The starting design is a 73-residue helical minibinder that sits against a DUF371 domain-containing protein from the Asgard group, mainly through its fourth helix.

Target: MSMIRVIFSARGHENILSTHKSTMELTKEDYLTTAGTCIVGVRCSIALNDLSEEVLYIATKRATVIELEMRSGNIKEIVIGHGSPGLTYKDSVSMVARTSGYECDRTLMVGADKAAADLSRKFIDRIARSDVEIDCELRFLTGS

Starting binder: MSLATLVYIAMNGSEKAKRAAIKELVRRLGPNQERQEKALAQVAKEEGMDKQGARQTIDSVQEMMWEELQRQQ

In silico complex, binder last:
Amino acid sequence: MSMIRVIFSARGHENILSTHKSTMELTKEDYLTTAGTCIVGVRCSIALNDLSEEVLYIATKRATVIELEMRSGNIKEIVIGHGSPGLTYKDSVSMVARTSGYECDRTLMVGADKAAADLSRKFIDRIARSDVEIDCELRFLTGS
Amino acid sequence: MSLATLVYIAMNGSEKAKRAAIKELVRRLGPNQERQEKALAQVAKEEGMDKQGARQTIDSVQEMMWEELQRQQ
Repeated sequence: MSMIRVIFSARGHENILSTHKSTMELTKEDYLTTAGTCIVGVRCSIALNDLSEEVLYIATKRATVIELEMRSGNIKEIVIGHGSPGLTYKDSVSMVARTSGYECDRTLMVGADKAAADLSRKFIDRIARSDVEIDCELRFLTGS
Repeated sequence: MSLATLVYIAMNGSEKAKRAAIKELVRRLGPNQERQEKALAQVAKEEGMDKQGARQTIDSVQEMMWEELQRQQ
């Protein structure tokens, strides 16, 4: 078993609603309106295209487990999905976890166990404040 | 029914109405993601959506269309 970890940061925002039912998103953008109901972090220090070629190669395997951990203070959330052959990691703005199998340039993982609406309200209440720190870690877990 | 109305129903309607709207969107726009995105972006522009709302609407509608295309196989 092997694991690649990617440590990064994001920030909260007063307009985080986290009500979207099929996705959740972290974005490099520094603004958020209430129309962005999938966005749970802004000013993210990375987007998909900042991830290495090694990470992308691993992410194209269906068996790769992909974990996104987000922590703010004492409260954390973990979103778990898996890789897929059609992932490209080309997007320069966002990373999107999807509960479905849909792949596009913005897709980080498919088959996620949580969308934005499924994240705990305790976590969302913590981060729905201007410029609150969110400590983030991606983990790519393989059987090789 | 206008493309804008179909998009609205896809985002906000009952489960039955959403499915019907998505089937019609698939019929009109076809399976090509680039063509879908172009048409949906035009709808978002005409409806006055802000940048993030437009991106989420396009993303959500394309995902639902993809799911419908999987069912049709």

Along that helix, binder Gln52 and Arg55 meet target Glu29 and its neighbours, Gln56 and Ser60 lie by target His20, Asp59 and Glu63 face target Arg98, and Trp66 rests against target Gly101 and Tyr102. However plausible, all structures and binding effects here are computed, not measured.

Problem 1. Binder Asp59, in helix 4, forms salt bridges with target Arg98 and Arg106. What does D59N do?

Solution. Predicted binding is greatly reduced, and the starting design remains the current lead. Asn59 hydrogen-bonds to Arg98, but both salt bridges are gone. Despite new contacts elsewhere, a neutral amide seems a poor substitute for a carboxylate beside two arginines.

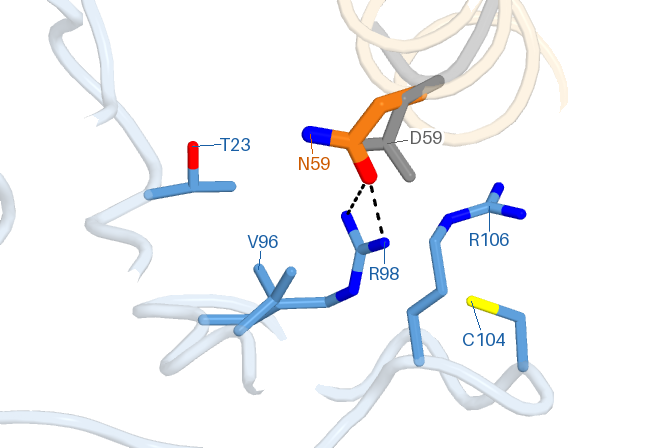
D59N near target Arg98 and Arg106, with the old side chain gray, the new one orange and target residues blue. Here and below, any dashes link polar atoms that lie close in one sampled model; only those that persist from model to model count as bonds in the text.

Problem 2. Binder Glu63, a helical turn further on, hydrogen-bonds to target Ser22 and Ser100, pairs with Arg98 and lies against Ser100 and Tyr102. How does E63Y fare?

Solution. It sharply reduces predicted binding. Tyr63 still touches Ser100 and Tyr102 but makes neither the hydrogen bonds nor the salt bridge, suggesting that packing alone is insufficient here.

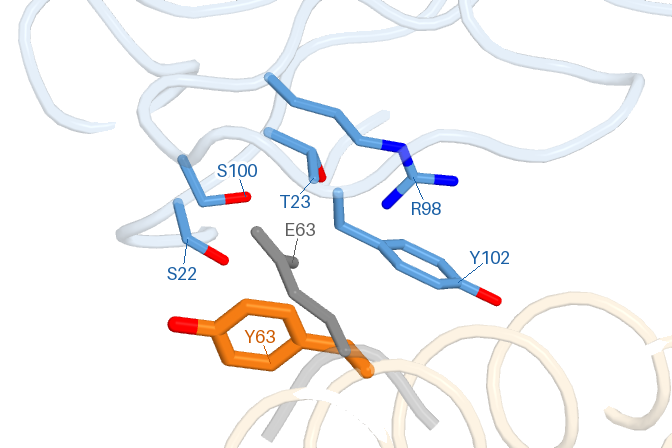
E63Y beside target Ser22, Arg98, Ser100 and Tyr102.

Problem 3. What happens to that same network with a small polar residue, as in E63S?

Solution. Again, predicted binding is much reduced. Ser63 touches only target Tyr102 and is probably too short to reach glutamate's polar partners.

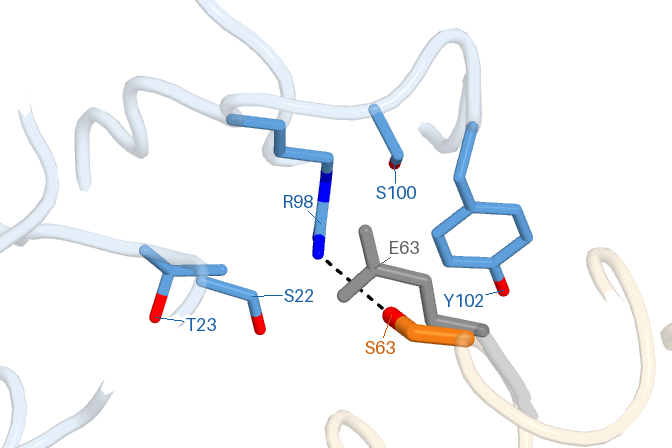
E63S with target Ser22, Arg98, Ser100 and Tyr102.

Problem 4. Binder Glu46, in helix 3, has no lasting target contact, while Ser60, in helix 4, hydrogen-bonds to target His20. What follows from E46R/S60T?

Solution. Predicted binding is improved, and this becomes the current lead. Thr60 keeps the hydrogen bond, Arg46 finds no stable partner, and binder Asp50 now nestles against target Thr33. This round cannot separate the two edits' contributions.

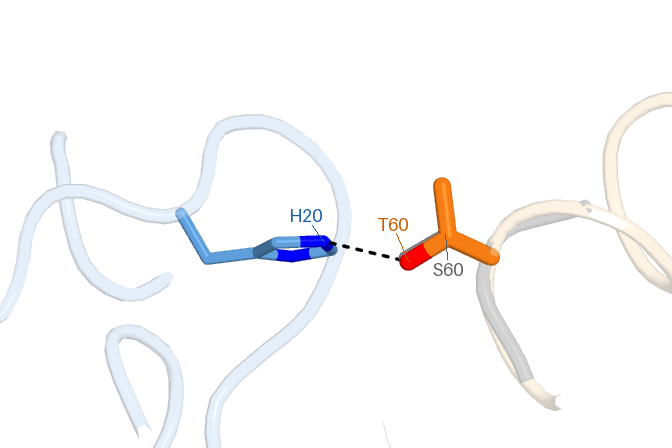
S60T next to target His20.

Problem 5. Binder Glu63 has polar contacts with target Ser22, Arg98 and Ser100. What if E63Q keeps its shape but removes its charge?

Solution. The result is a large reduction in predicted binding. Gln63 retains the packing and hydrogen-bonds to Ser22 and Arg98, but lacks the salt bridge and the Ser100 hydrogen bond. The site appears to prefer a carboxylate, with its charge and two acceptor oxygens.

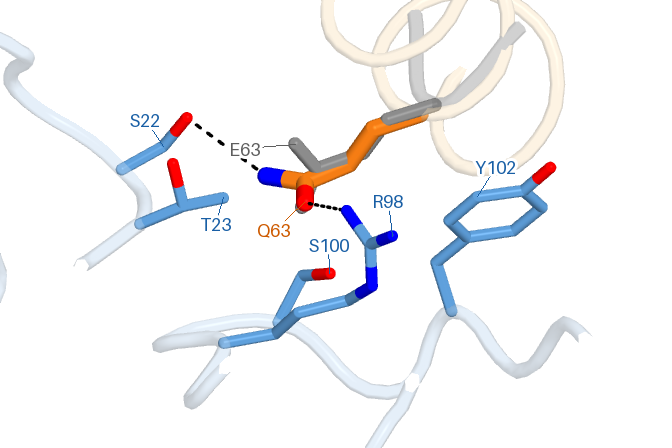
E63Q among target Ser22, Arg98, Ser100 and Tyr102.

Problem 6. Binder Glu37, in helix 3, makes no persistent contact with the target. What comes of reversing its charge with E37K?

Solution. The edit improves predicted binding and joins the current lead. Lys37 has no regular partner either, so the contacts do not explain the gain.

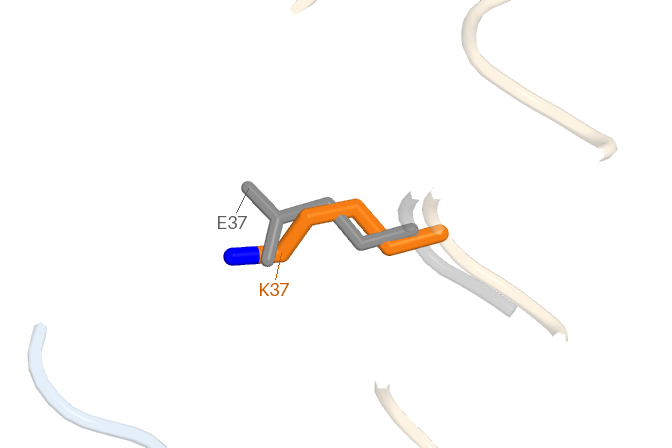
E37K, with no target residue near enough to draw.

Problem 7. In helix 4, binder Gly53 grazes target Ala35, and Glu67 grazes target Ser100. How does G53N/E67Q compare?

Solution. Predicted binding is reduced. Asn53 presses against Ala35, while Gln67 stays peripheral. Binder Gln56 gains contacts with target Ala35 and Gly36 but leaves His20, and binder Asp50 loses target Thr33. Added bulk at 53 may displace its neighbours, though neither edit is tested alone.

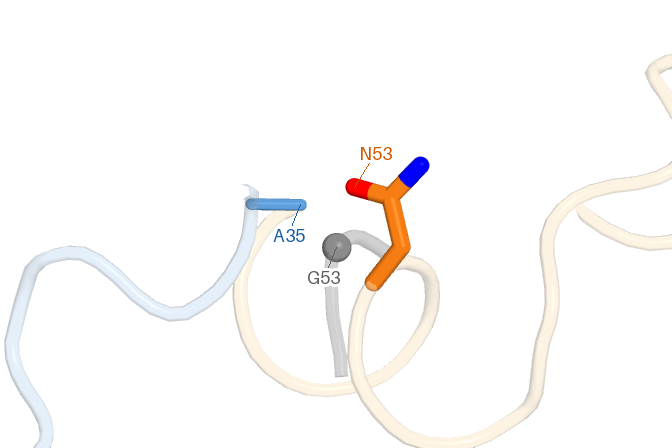
G53N beside target Ala35.

Problem 8. Binder Gln56, in helix 4, lies against target His20, Thr37 and Cys38, hydrogen-bonding to the Thr37 side chain and the backbones of Thr37 and Cys38. What does Q56E do?

Solution. Predicted binding is improved, so Glu56 is carried forward. It makes the same contacts as glutamine, which leaves the cause of the gain unclear.

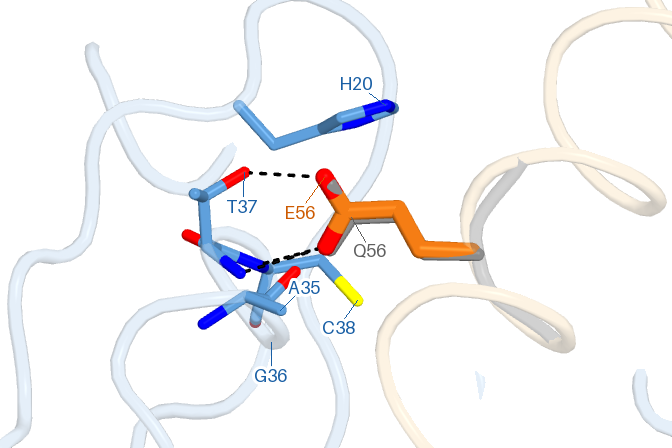
Q56E with target His20, Thr37 and Cys38.

Problem 9. In the current lead, binder Glu63 hydrogen-bonds to target Ser22 and Ser100 and touches Tyr102, now without the Arg98 salt bridge. What is the effect of E63W?

Solution. Predicted binding is steeply reduced. Trp63 covers Ser22, Ser100 and Tyr102 without hydrogen-bonding to them. Aromatic surface apparently cannot replace those polar bonds.

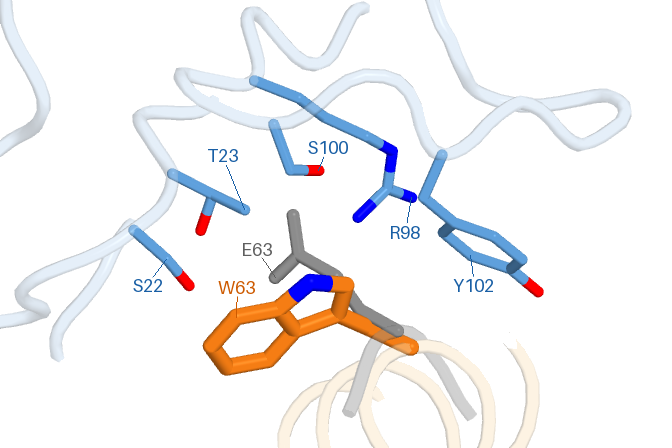
E63W near target Ser22, Ser100 and Tyr102.

Problem 10. Binder Gln33, in helix 3, rests against target Tyr102. How does Q33L turn out?

Solution. Predicted binding is essentially unchanged, and the current lead keeps Gln33. Leu33 only brushes the ring, so this contact probably contributes little.

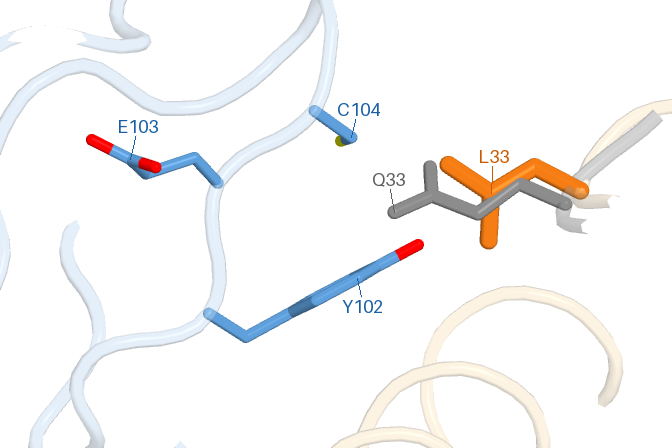
Q33L beside target Tyr102, Glu103 and Cys104.

Problem 11. Binder Asp59 pairs with target Arg98 and Arg106, and binder Glu63 bonds to target Ser22 and Ser100. What results from D59E/E63L?

Solution. Together they greatly reduce predicted binding. Glu59 keeps both salt bridges and adds packing against Arg106, whereas Leu63 touches only target Tyr102. Earlier rounds point to the loss of Glu63 as the likely cause, but the effect of D59E alone is unknown.

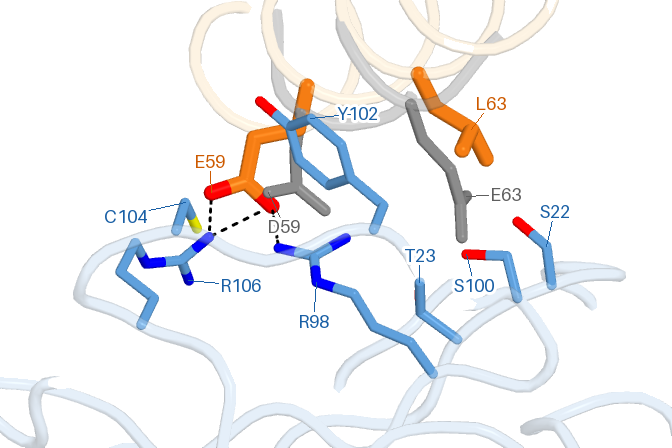
D59E/E63L with target Ser22, Arg98, Ser100, Tyr102 and Arg106.

Problem 12. Binder Thr60 now both hydrogen-bonds to target His20 and leans on it. What happens when T60S restores serine?

Solution. Predicted binding stays about the same, and Thr60 is retained. Ser60 keeps the hydrogen bond without the packing, suggesting that threonine's methyl group matters little in this design.

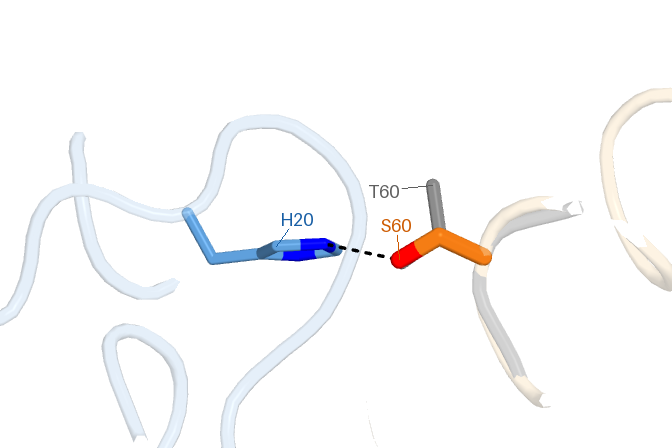
T60S next to target His20.

Problem 13. Binder Glu56 touches target His20 and hydrogen-bonds to Thr37 and Cys38. What does the nonpolar replacement E56V do?

Solution. It leaves predicted binding roughly unchanged and is not adopted. Val56 contacts only Cys38, and binder Asp50 loses target Thr33, while binder Glu63 regains its salt bridge with target Arg98. The hydrogen bonds at 56 may be dispensable, or the restored bridge may offset their loss.

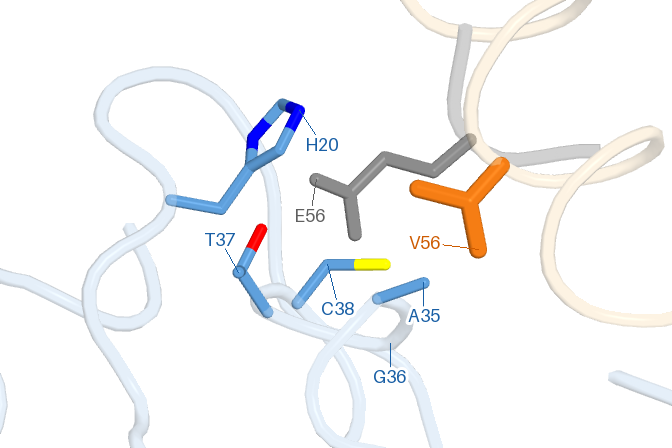
E56V near target His20, Thr37 and Cys38.

Problem 14. Binder Glu56 bonds to the target loop at Thr37 and Cys38, while binder Glu67 skims target Ser100. How does E56S/E67N fare?

Solution. This pair reduces predicted binding. Ser56 scarcely reaches target His20 and Ala35, and Asn67 remains marginal. Binder Glu63 again pairs with target Arg98. Unlike valine, serine gives up the packing against Cys38, which may explain the difference, although E67N could also contribute.

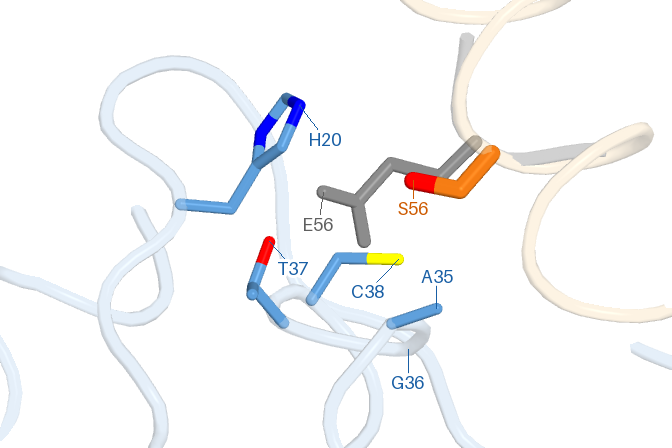
E56S with target His20, Ala35, Thr37 and Cys38.

Problem 15. Binder Asp59 bridges target Arg98 and Arg106. What follows when D59W puts an indole there?

Solution. Predicted binding is severely reduced. Trp59 contacts target Glu25, Cys38, Val96 and Arg106 but forms no salt bridge. As with asparagine, the missing negative charge is the likely cost.

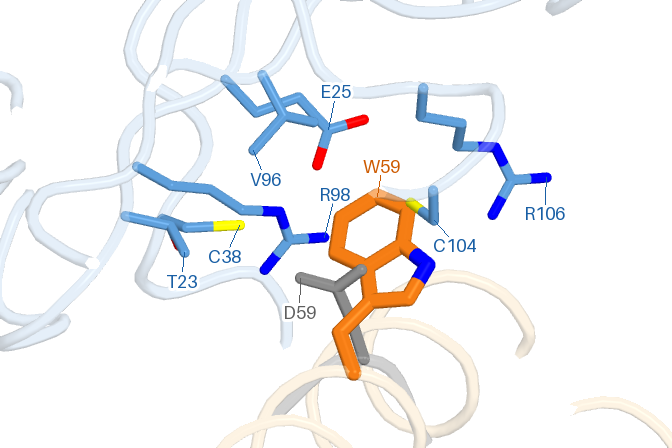
D59W among target Glu25, Cys38, Val96, Arg98 and Arg106.

Problem 16. Binder Gly53 lightly touches target Ala35, and binder Glu63 hydrogen-bonds to target Ser22 and Ser100. What does G53F/E63V do?

Solution. A large reduction in predicted binding follows. Phe53 lies on Ala35, Val63 touches only target Tyr102, and binder Asp50 loses target Thr33. Removing Glu63's hydrogen bonds probably hurts, and bulk at 53 may add to that, but their shares cannot be separated.

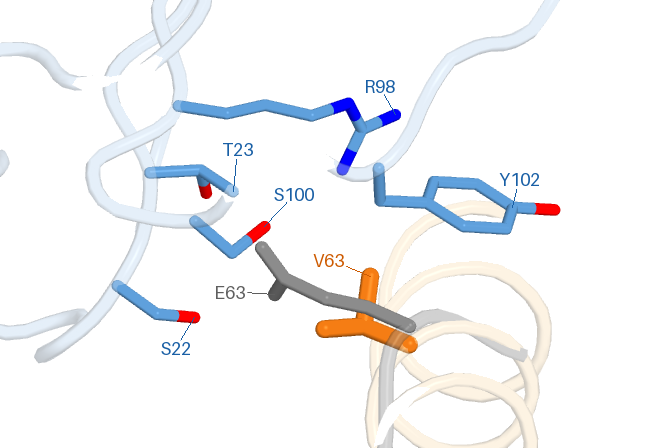
E63V beside target Ser22, Ser100 and Tyr102.

The best design is the one from round 8, carrying E37K/E46R/Q56E/S60T. Its predicted binding is greatly improved over the start, and its interface is modelled with confidence.

Final binder: MSLATLVYIAMNGSEKAKRAAIKELVRRLGPNQERQKKALAQVAKREGMDKQGARETIDTVQEMMWEELQRQQ

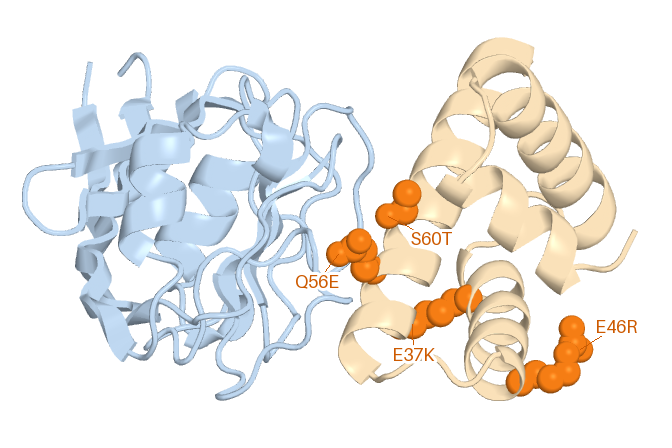
The final complex, with the target pale blue, the binder pale orange and the side chains of E37K/E46R/Q56E/S60T as orange spheres.

Above all, the predictions favor two carboxylates on the binder's fourth helix: Asp59 facing target Arg98 and Arg106, and Glu63 reaching target Ser22 and Ser100. Every design that removes either charge fares far worse, even with a matching amide. At binder position 56, they favor glutamate over glutamine against target Cys38, with valine doing about as well as glutamate. At 60, either serine or threonine supplies a hydrogen bond to target His20.

Binder Gln52, Arg55 and Trp66 complete the main interface, but their preferences are untested, while position 33 accepts glutamine or leucine. Outside the direct contacts, Lys37 is favored, and Arg46 is supported only as part of a paired edit. The predictions argue most clearly against neutral or aromatic replacements at 59 and 63, and more tentatively, from paired edits, against added bulk at Gly53 or serine at 56.